Client: The target is a three-helix bundle dimerization domain-containing protein from Arthrobacter, possibly just one domain of it.

Target sequence: MTGEDEARALVAVINNLSERFPEMPRPDIESVVAEEHGNLNGGPVRDYVPLLVEHAAKKRLTKLAAEVRVSGGLSSVLARKQPAVDNP

Starting nanobody, numbered sequentially like the target: EVQLVESGGGLVQPGGSLRLSCAASGGGSFLDIIGWFRQAPGKEREFVAAIDSSSGTTAYADSVKGRFTISADNSKNTAYLQMNSLKPEDTAVYYCAKSDGNEFTDWGQGTLVTVSS

Folding the sequences together gives this model.
Amino acid sequence: MTGEDEARALVAVINNLSERFPEMPRPDIESVVAEEHGNLNGGPVRDYVPLLVEHAAKKRLTKLAAEVRVSGGLSSVLARKQPAVDNP
Amino acid sequence: EVQLVESGGGLVQPGGSLRLSCAASGGGSFLDIIGWFRQAPGKEREFVAAIDSSSGTTAYADSVKGRFTISADNSKNTAYLQMNSLKPEDTAVYYCAKSDGNEFTDWGQGTLVTVSS
């Protein structure tokens, strides 16, 4: 799997999660996917990385969606504590 | 701890088909993410396919796309690999493995697939 193929697969992950969590703004889904993708860097086998990213992101978004239902607001729940990763 | 048992390997002619099974048992044997890997003689183990059984999301190595299909039956704690249009290059020991969400950590003993005239 090339880096271009991996990036395309991550876009598909974001699209699938957007369908599953329609109450979640797309930029917030993208942020969760990006964080989980960063956590899985370093292995030589890349073919299943997007699948692992989706699994982890889905688990996290499930918890966030439940908290949004209780608290009535998404952006306060995400708590943007991580430093920004450099954007090229 | 989970125990994984592969079955369905054997000898098949080029162009033939085979279905592998991976049954999970023991200690909380719920399948989340199951993968198939293979190792041919003298080669490193390579990824073949994976499935997230909770969502149905799949991933395939380029060498098997369009020929192999992974699936899961959660009621049986079993994953399957349908292998069609088999080639001699597919000859290998096939292993199933379970992921903890980060890496594949639990491995079966393997089942031999031989594709030969």

Consultant: All the structures and binding outcomes here are computed, not measured.

Client: Is I33Y+D52N likely to make the binder stickier?

Consultant: No, likely far less sticky. The binder's I33 in CDR1 packs against the target's L51, L52 and H55, while its D52 in CDR2 touches L51 and hydrogen-bonds to H55. The variant has no reliable pose, so tyrosine's bulk and the lost charge are only possible causes.

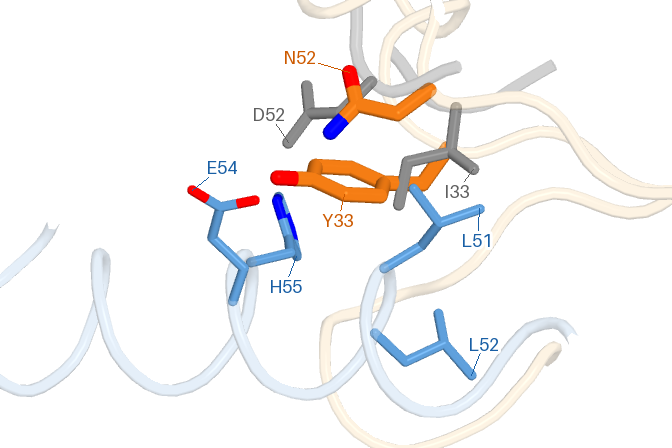
I33Y+D52N near target L51, L52, E54 and H55, with old side chains gray, new ones orange and target residues blue. The close-ups each come from a single predicted structure, whose polar contacts are dashed; the description keeps to bonds found in a majority of the models.

Client: Does S54Y+A59V reduce binding?

Consultant: Yes, it is predicted to. In CDR2, tyrosine trades a hydrogen bond to target K58 for packing on H55, and valine meets target D47 where alanine met Y48. Binder T57 also loses its bond to target E54. New contacts elsewhere apparently don't compensate.

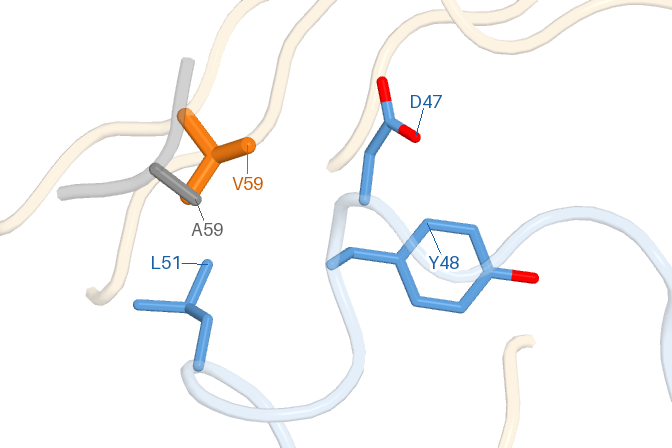
A59V near target D47, Y48 and L51.

Client: What verdict would you give S54D+S55L+T57V?

Consultant: Favourable; predicted binding goes up, making this the best design so far. Aspartate turns the hydrogen bond with target K58 into a salt bridge. Leucine lies against target R20, E54 and K58, plausibly using their greasy stems, which serine hardly reached. Valine keeps target L51 but gives up E54.

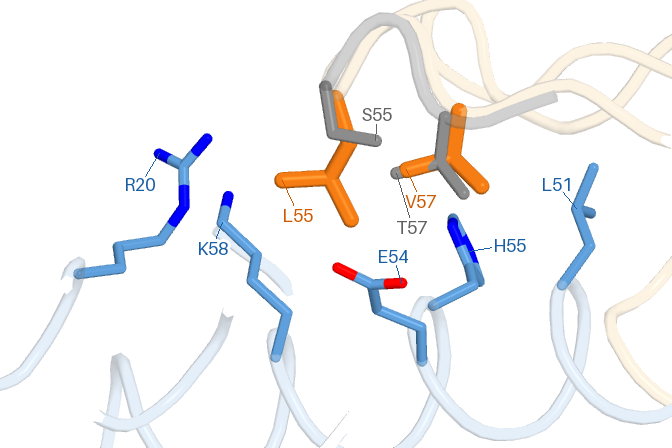
S55L+T57V near target R20, L51, E54, H55 and K58.

Client: Building on that, what's the verdict on G101L+F104H?

Consultant: Unfavourable, with weaker predicted binding. In CDR3, leucine reaches target L52 and A56, but histidine loses phenylalanine's packing on target Y48. The pose shifts, and binder I33 leaves target H55, so the added contacts seem to come at the expense of established ones.

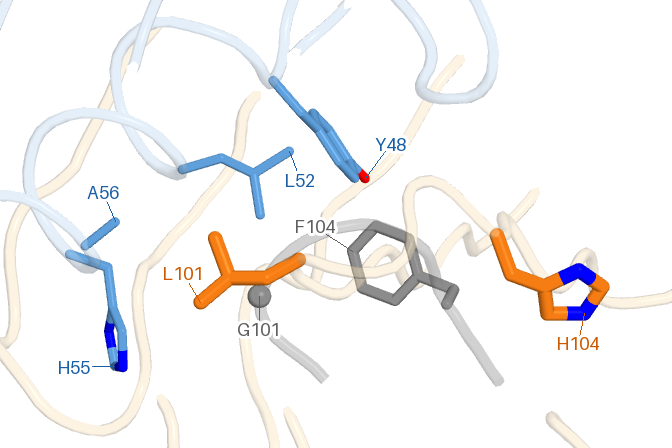
G101L+F104H near target Y48, L52, H55 and A56.

Client: How does binding shift, if at all, with V57R+A59N+F104I?

Consultant: It shifts sharply downward in the prediction. Arginine forms a salt bridge with target E54 but leaves L51. Asparagine meets L51 instead of Y48, while isoleucine still touches Y48. Binder D52 loses target L51 too, so poorer nonpolar cover there may outweigh the charge pair.

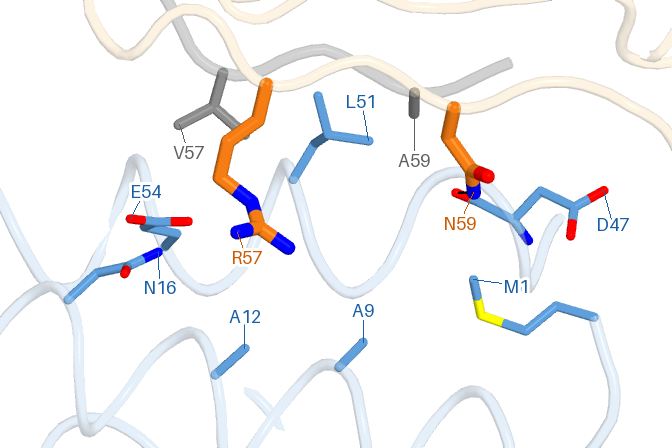
V57R+A59N near target D47, L51 and E54.

Client: Would I33V+V57N likely compromise the binder's hold?

Consultant: Unlikely; the hold would probably tighten, and this becomes the best design so far. The smaller valine still covers target L51, L52 and H55. Asparagine keeps L51 and adds a hydrogen bond to target E54, a plausible gain, though the two substitutions can't be separated.

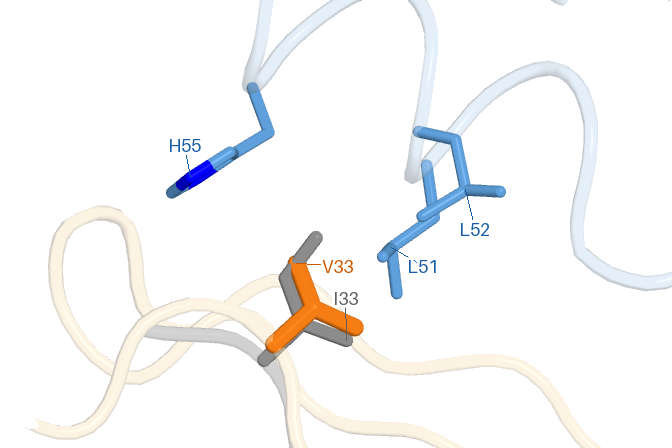
I33V near target L51, L52 and H55.

Client: Is V33I+D52T+F104L likely to make that design stickier?

Consultant: No, likely much less sticky, with no dependable pose. Isoleucine has already fitted at binder position 33, so suspicion falls more on replacing D52, which bonds to target H55, or F104, whose ring rests on target Y48.

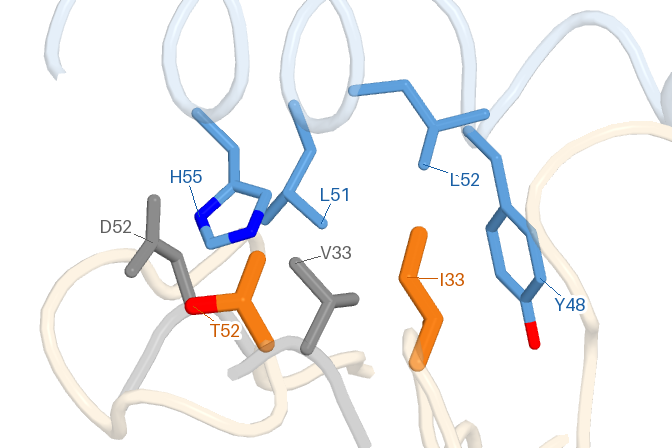
V33I+D52T near target Y48, L51, L52 and H55.

Client: Does L55Y+F104L reduce binding?

Consultant: Yes, the prediction drops steeply, and no convincing pose emerges. Tyrosine may be too bulky where binder L55 lies against target E54 and K58, but the ring facing target Y48 is also gone again.

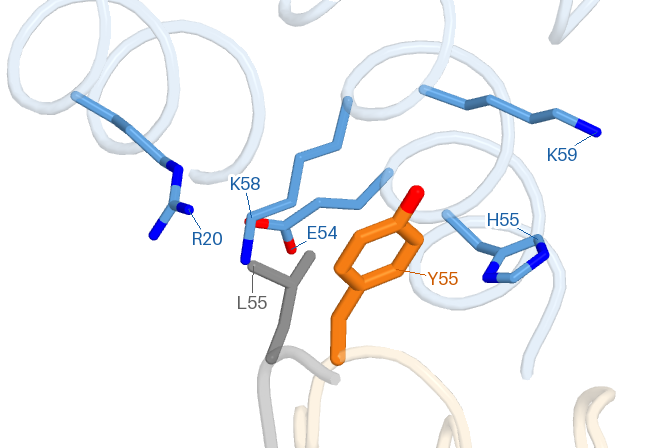
L55Y near target R20, E54, H55, K58 and K59.

Client: What verdict would you give D54Y+N57I+G101V?

Consultant: Unfavourable; expected binding goes far down. Tyrosine packs and hydrogen-bonds with target R20 and K58 but gives up the salt bridge. Isoleucine touches target L51 and E54 without asparagine's hydrogen bond, and valine only grazes target A56. Extra packing seems a poor exchange for those polar pairings.

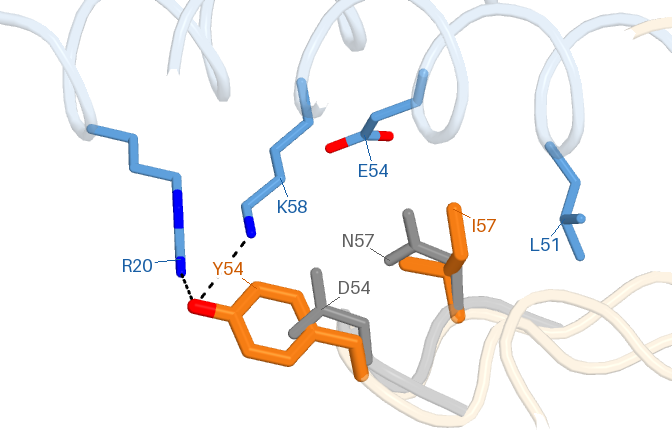
N57I+D54Y near target R20, L51, E54 and K58.

Client: What's the verdict on V33S+T58I+G101A?

Consultant: Unfavourable, with much weaker predicted binding. Small, polar serine only brushes target L51, L52 and H55, where valine sat snugly, and that is the likeliest cause. Binder positions 58 and 101 stay marginal before and after.

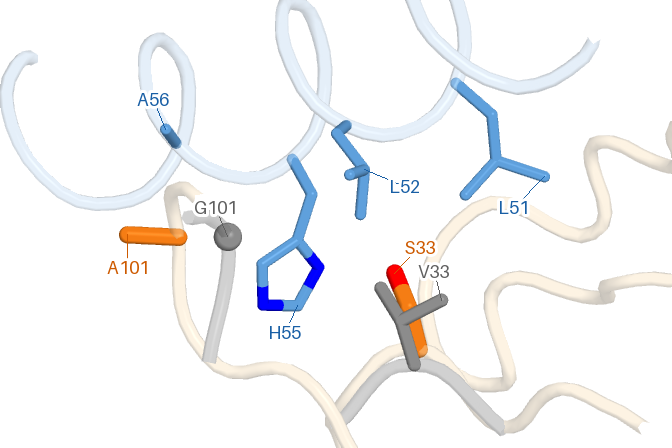
V33S+G101A near target L51, L52, H55 and A56.

Client: How does binding shift with D52K+G101S+F104Y?

Consultant: It is predicted to fall a long way, with no trustworthy pose to inspect. Lysine reverses the charge near target H55 and K58, which could be repulsive. Serine replaces a flexible glycine, and tyrosine adds a hydroxyl to the ring facing target Y48.

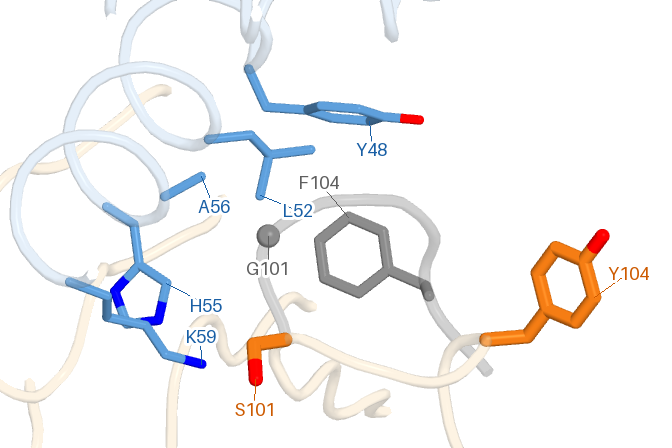
F104Y+G101S laid onto the earlier design's pose, near target Y48, L52, H55, A56 and K59.

Client: Would S53G+T58M+S99W likely compromise the hold?

Consultant: Unlikely; it would probably tighten, giving a new best design so far. In CDR3, serine scarcely reached target L52, whereas tryptophan's broad ring covers both L40 and L52. That is the likeliest gain, since binder position 53 makes no steady contact and 58 only skims target L51 either way. Binder D32 stops packing on target H55.

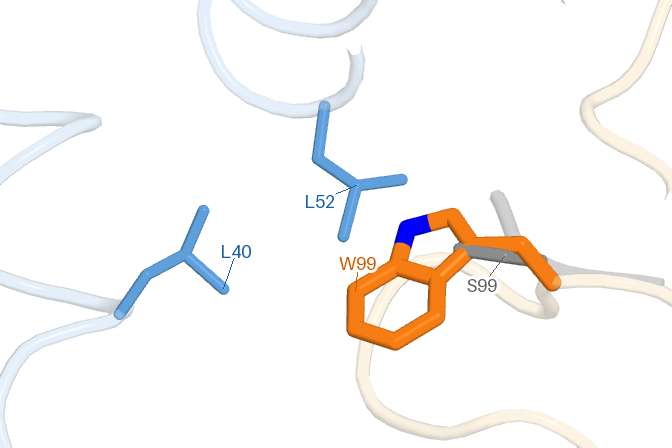
S99W near target L40 and L52.

Client: From there, is L55F+A59F+F104Y likely to make the binder stickier?

Consultant: No, likely far less sticky, and no pose is reliable. All three side chains grow: one where leucine meets target E54 and K58, and two beside target Y48. Crowding is a reasonable guess.

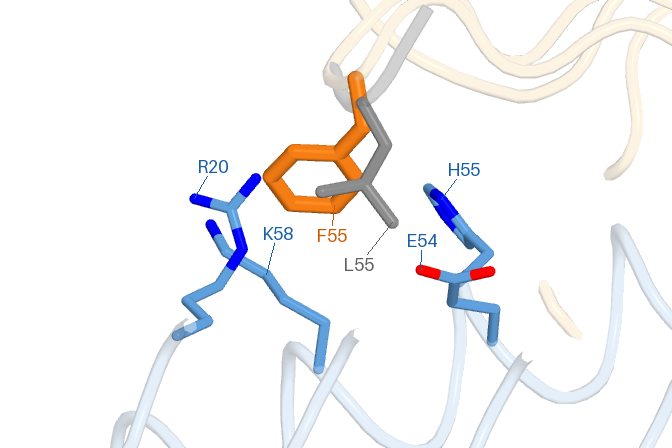
L55F laid onto the earlier design's pose, near target R20, E54, H55 and K58.

Client: Does D32A+I51V+D52Q reduce binding?

Consultant: Yes, heavily, in the prediction. Glutamine keeps aspartate's packing on target L51 and H55 and its hydrogen bond to H55, while binder positions 32 and 51 were peripheral already. The contacts don't explain the drop, though losing two negative charges near target H55, K58 and K59 might.

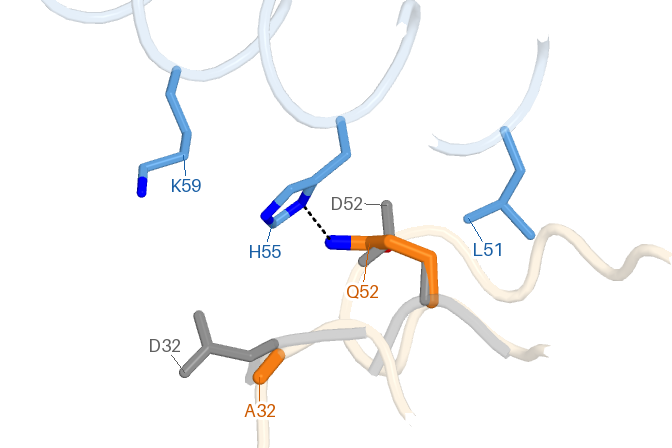
D52Q+D32A near target L51, H55 and K59.

Client: What verdict would you give V33I+L55S+N57T?

Consultant: Unfavourable; computed binding goes down sharply. Isoleucine and threonine preserve their predecessors' contacts, but serine loses leucine's packing on target E54 and K58. Binder D52 stops packing on target L51 and H55. Salt bridges appear from binder D52 to target K58 and binder D54 to target R20, apparently without making up the loss.

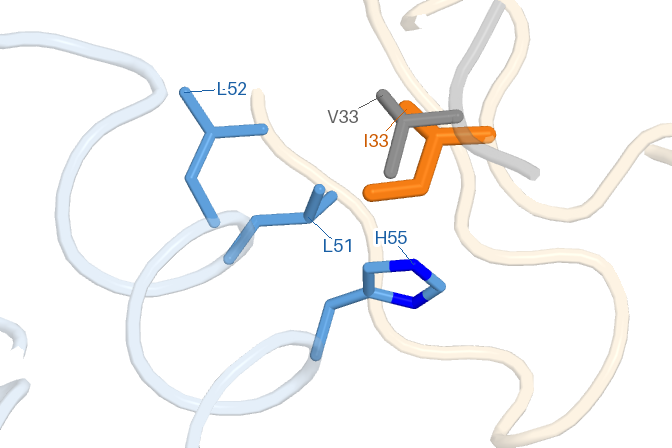
V33I near target L51, L52 and H55.

Client: What's the verdict on L31Y+V33K+F104I?

Consultant: Unfavourable, with far weaker predicted binding and no credible pose. Binder L31 only grazes target H55, so I suspect the others more: lysine brings a charge to the target's L51 and L52 patch, and isoleucine removes the ring against target Y48.

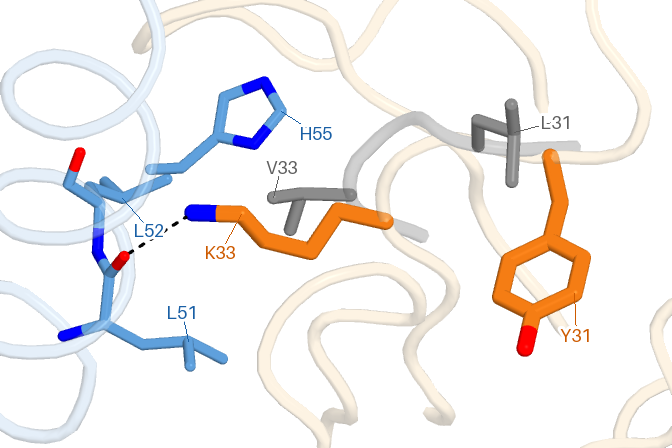
V33K+L31Y near target L51, L52 and H55.

Client: How does binding shift with V33G+L55I+W99L?

Consultant: It shifts far downward, as modelled. Glycine gives up valine's packing. Leucine keeps target L52 and gains H55, including a backbone hydrogen bond, but loses L40. Isoleucine still meets target E54 and K58. Binder D52 and N57 slip off target L51, and binder D62 nears the like-charged target D47. The same two salt bridges appear, again seemingly no replacement for nonpolar contact.

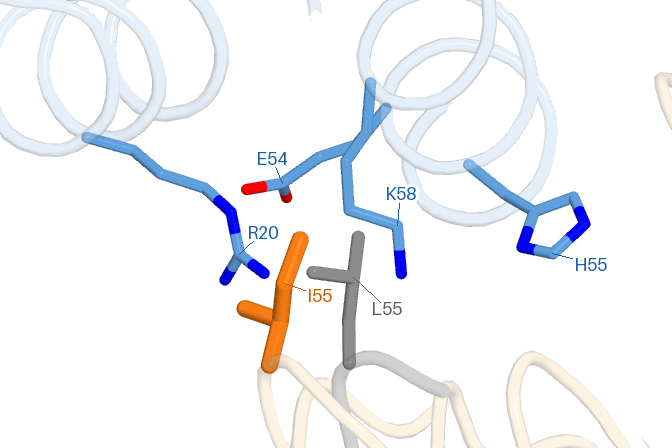
L55I near target R20, E54, H55 and K58.

Client: Which design is best overall?

Consultant: The one carrying I33V+S53G+S54D+S55L+T57N+T58M+S99W. It is predicted to bind far better than the start, with a confidently modelled interface.

Final sequence: EVQLVESGGGLVQPGGSLRLSCAASGGGSFLDVIGWFRQAPGKEREFVAAIDGDLGNMAYADSVKGRFTISADNSKNTAYLQMNSLKPEDTAVYYCAKWDGNEFTDWGQGTLVTVSS

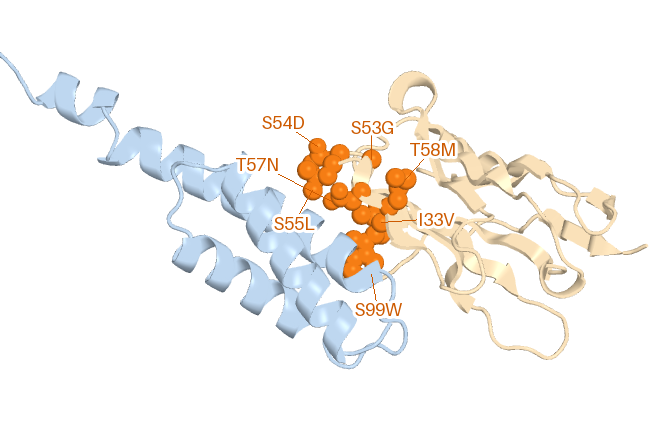
The final complex, with the target pale blue, the binder pale orange and side chains that differ from the start as orange spheres.

Client: What does this target want from a binder?

Consultant: The predictions favour nonpolar cover of its helical face, with matched polar partners alongside. On the binder, that means valine or isoleucine at 33 against target L51, L52 and H55, and tryptophan at 99 over target L40 and L52. Binder F104, A59 and framework F37 and F47 gather around target Y48, with F47 also reaching target V45 and D47.

In CDR2, they favour aspartate at 52 for target H55, aspartate at 54 for target K58, leucine at 55 against target E54 and K58, and asparagine at 57 to touch target L51 while bonding to E54.

They disfavour tiny, charged or aromatic residues at binder position 33, aromatics at 54 or 55, and salt bridges gained at the cost of packing. Every design replacing binder D52, A59, G101 or F104 also fares worse. Since substitutions always come in groups, these preferences for single positions remain inferences.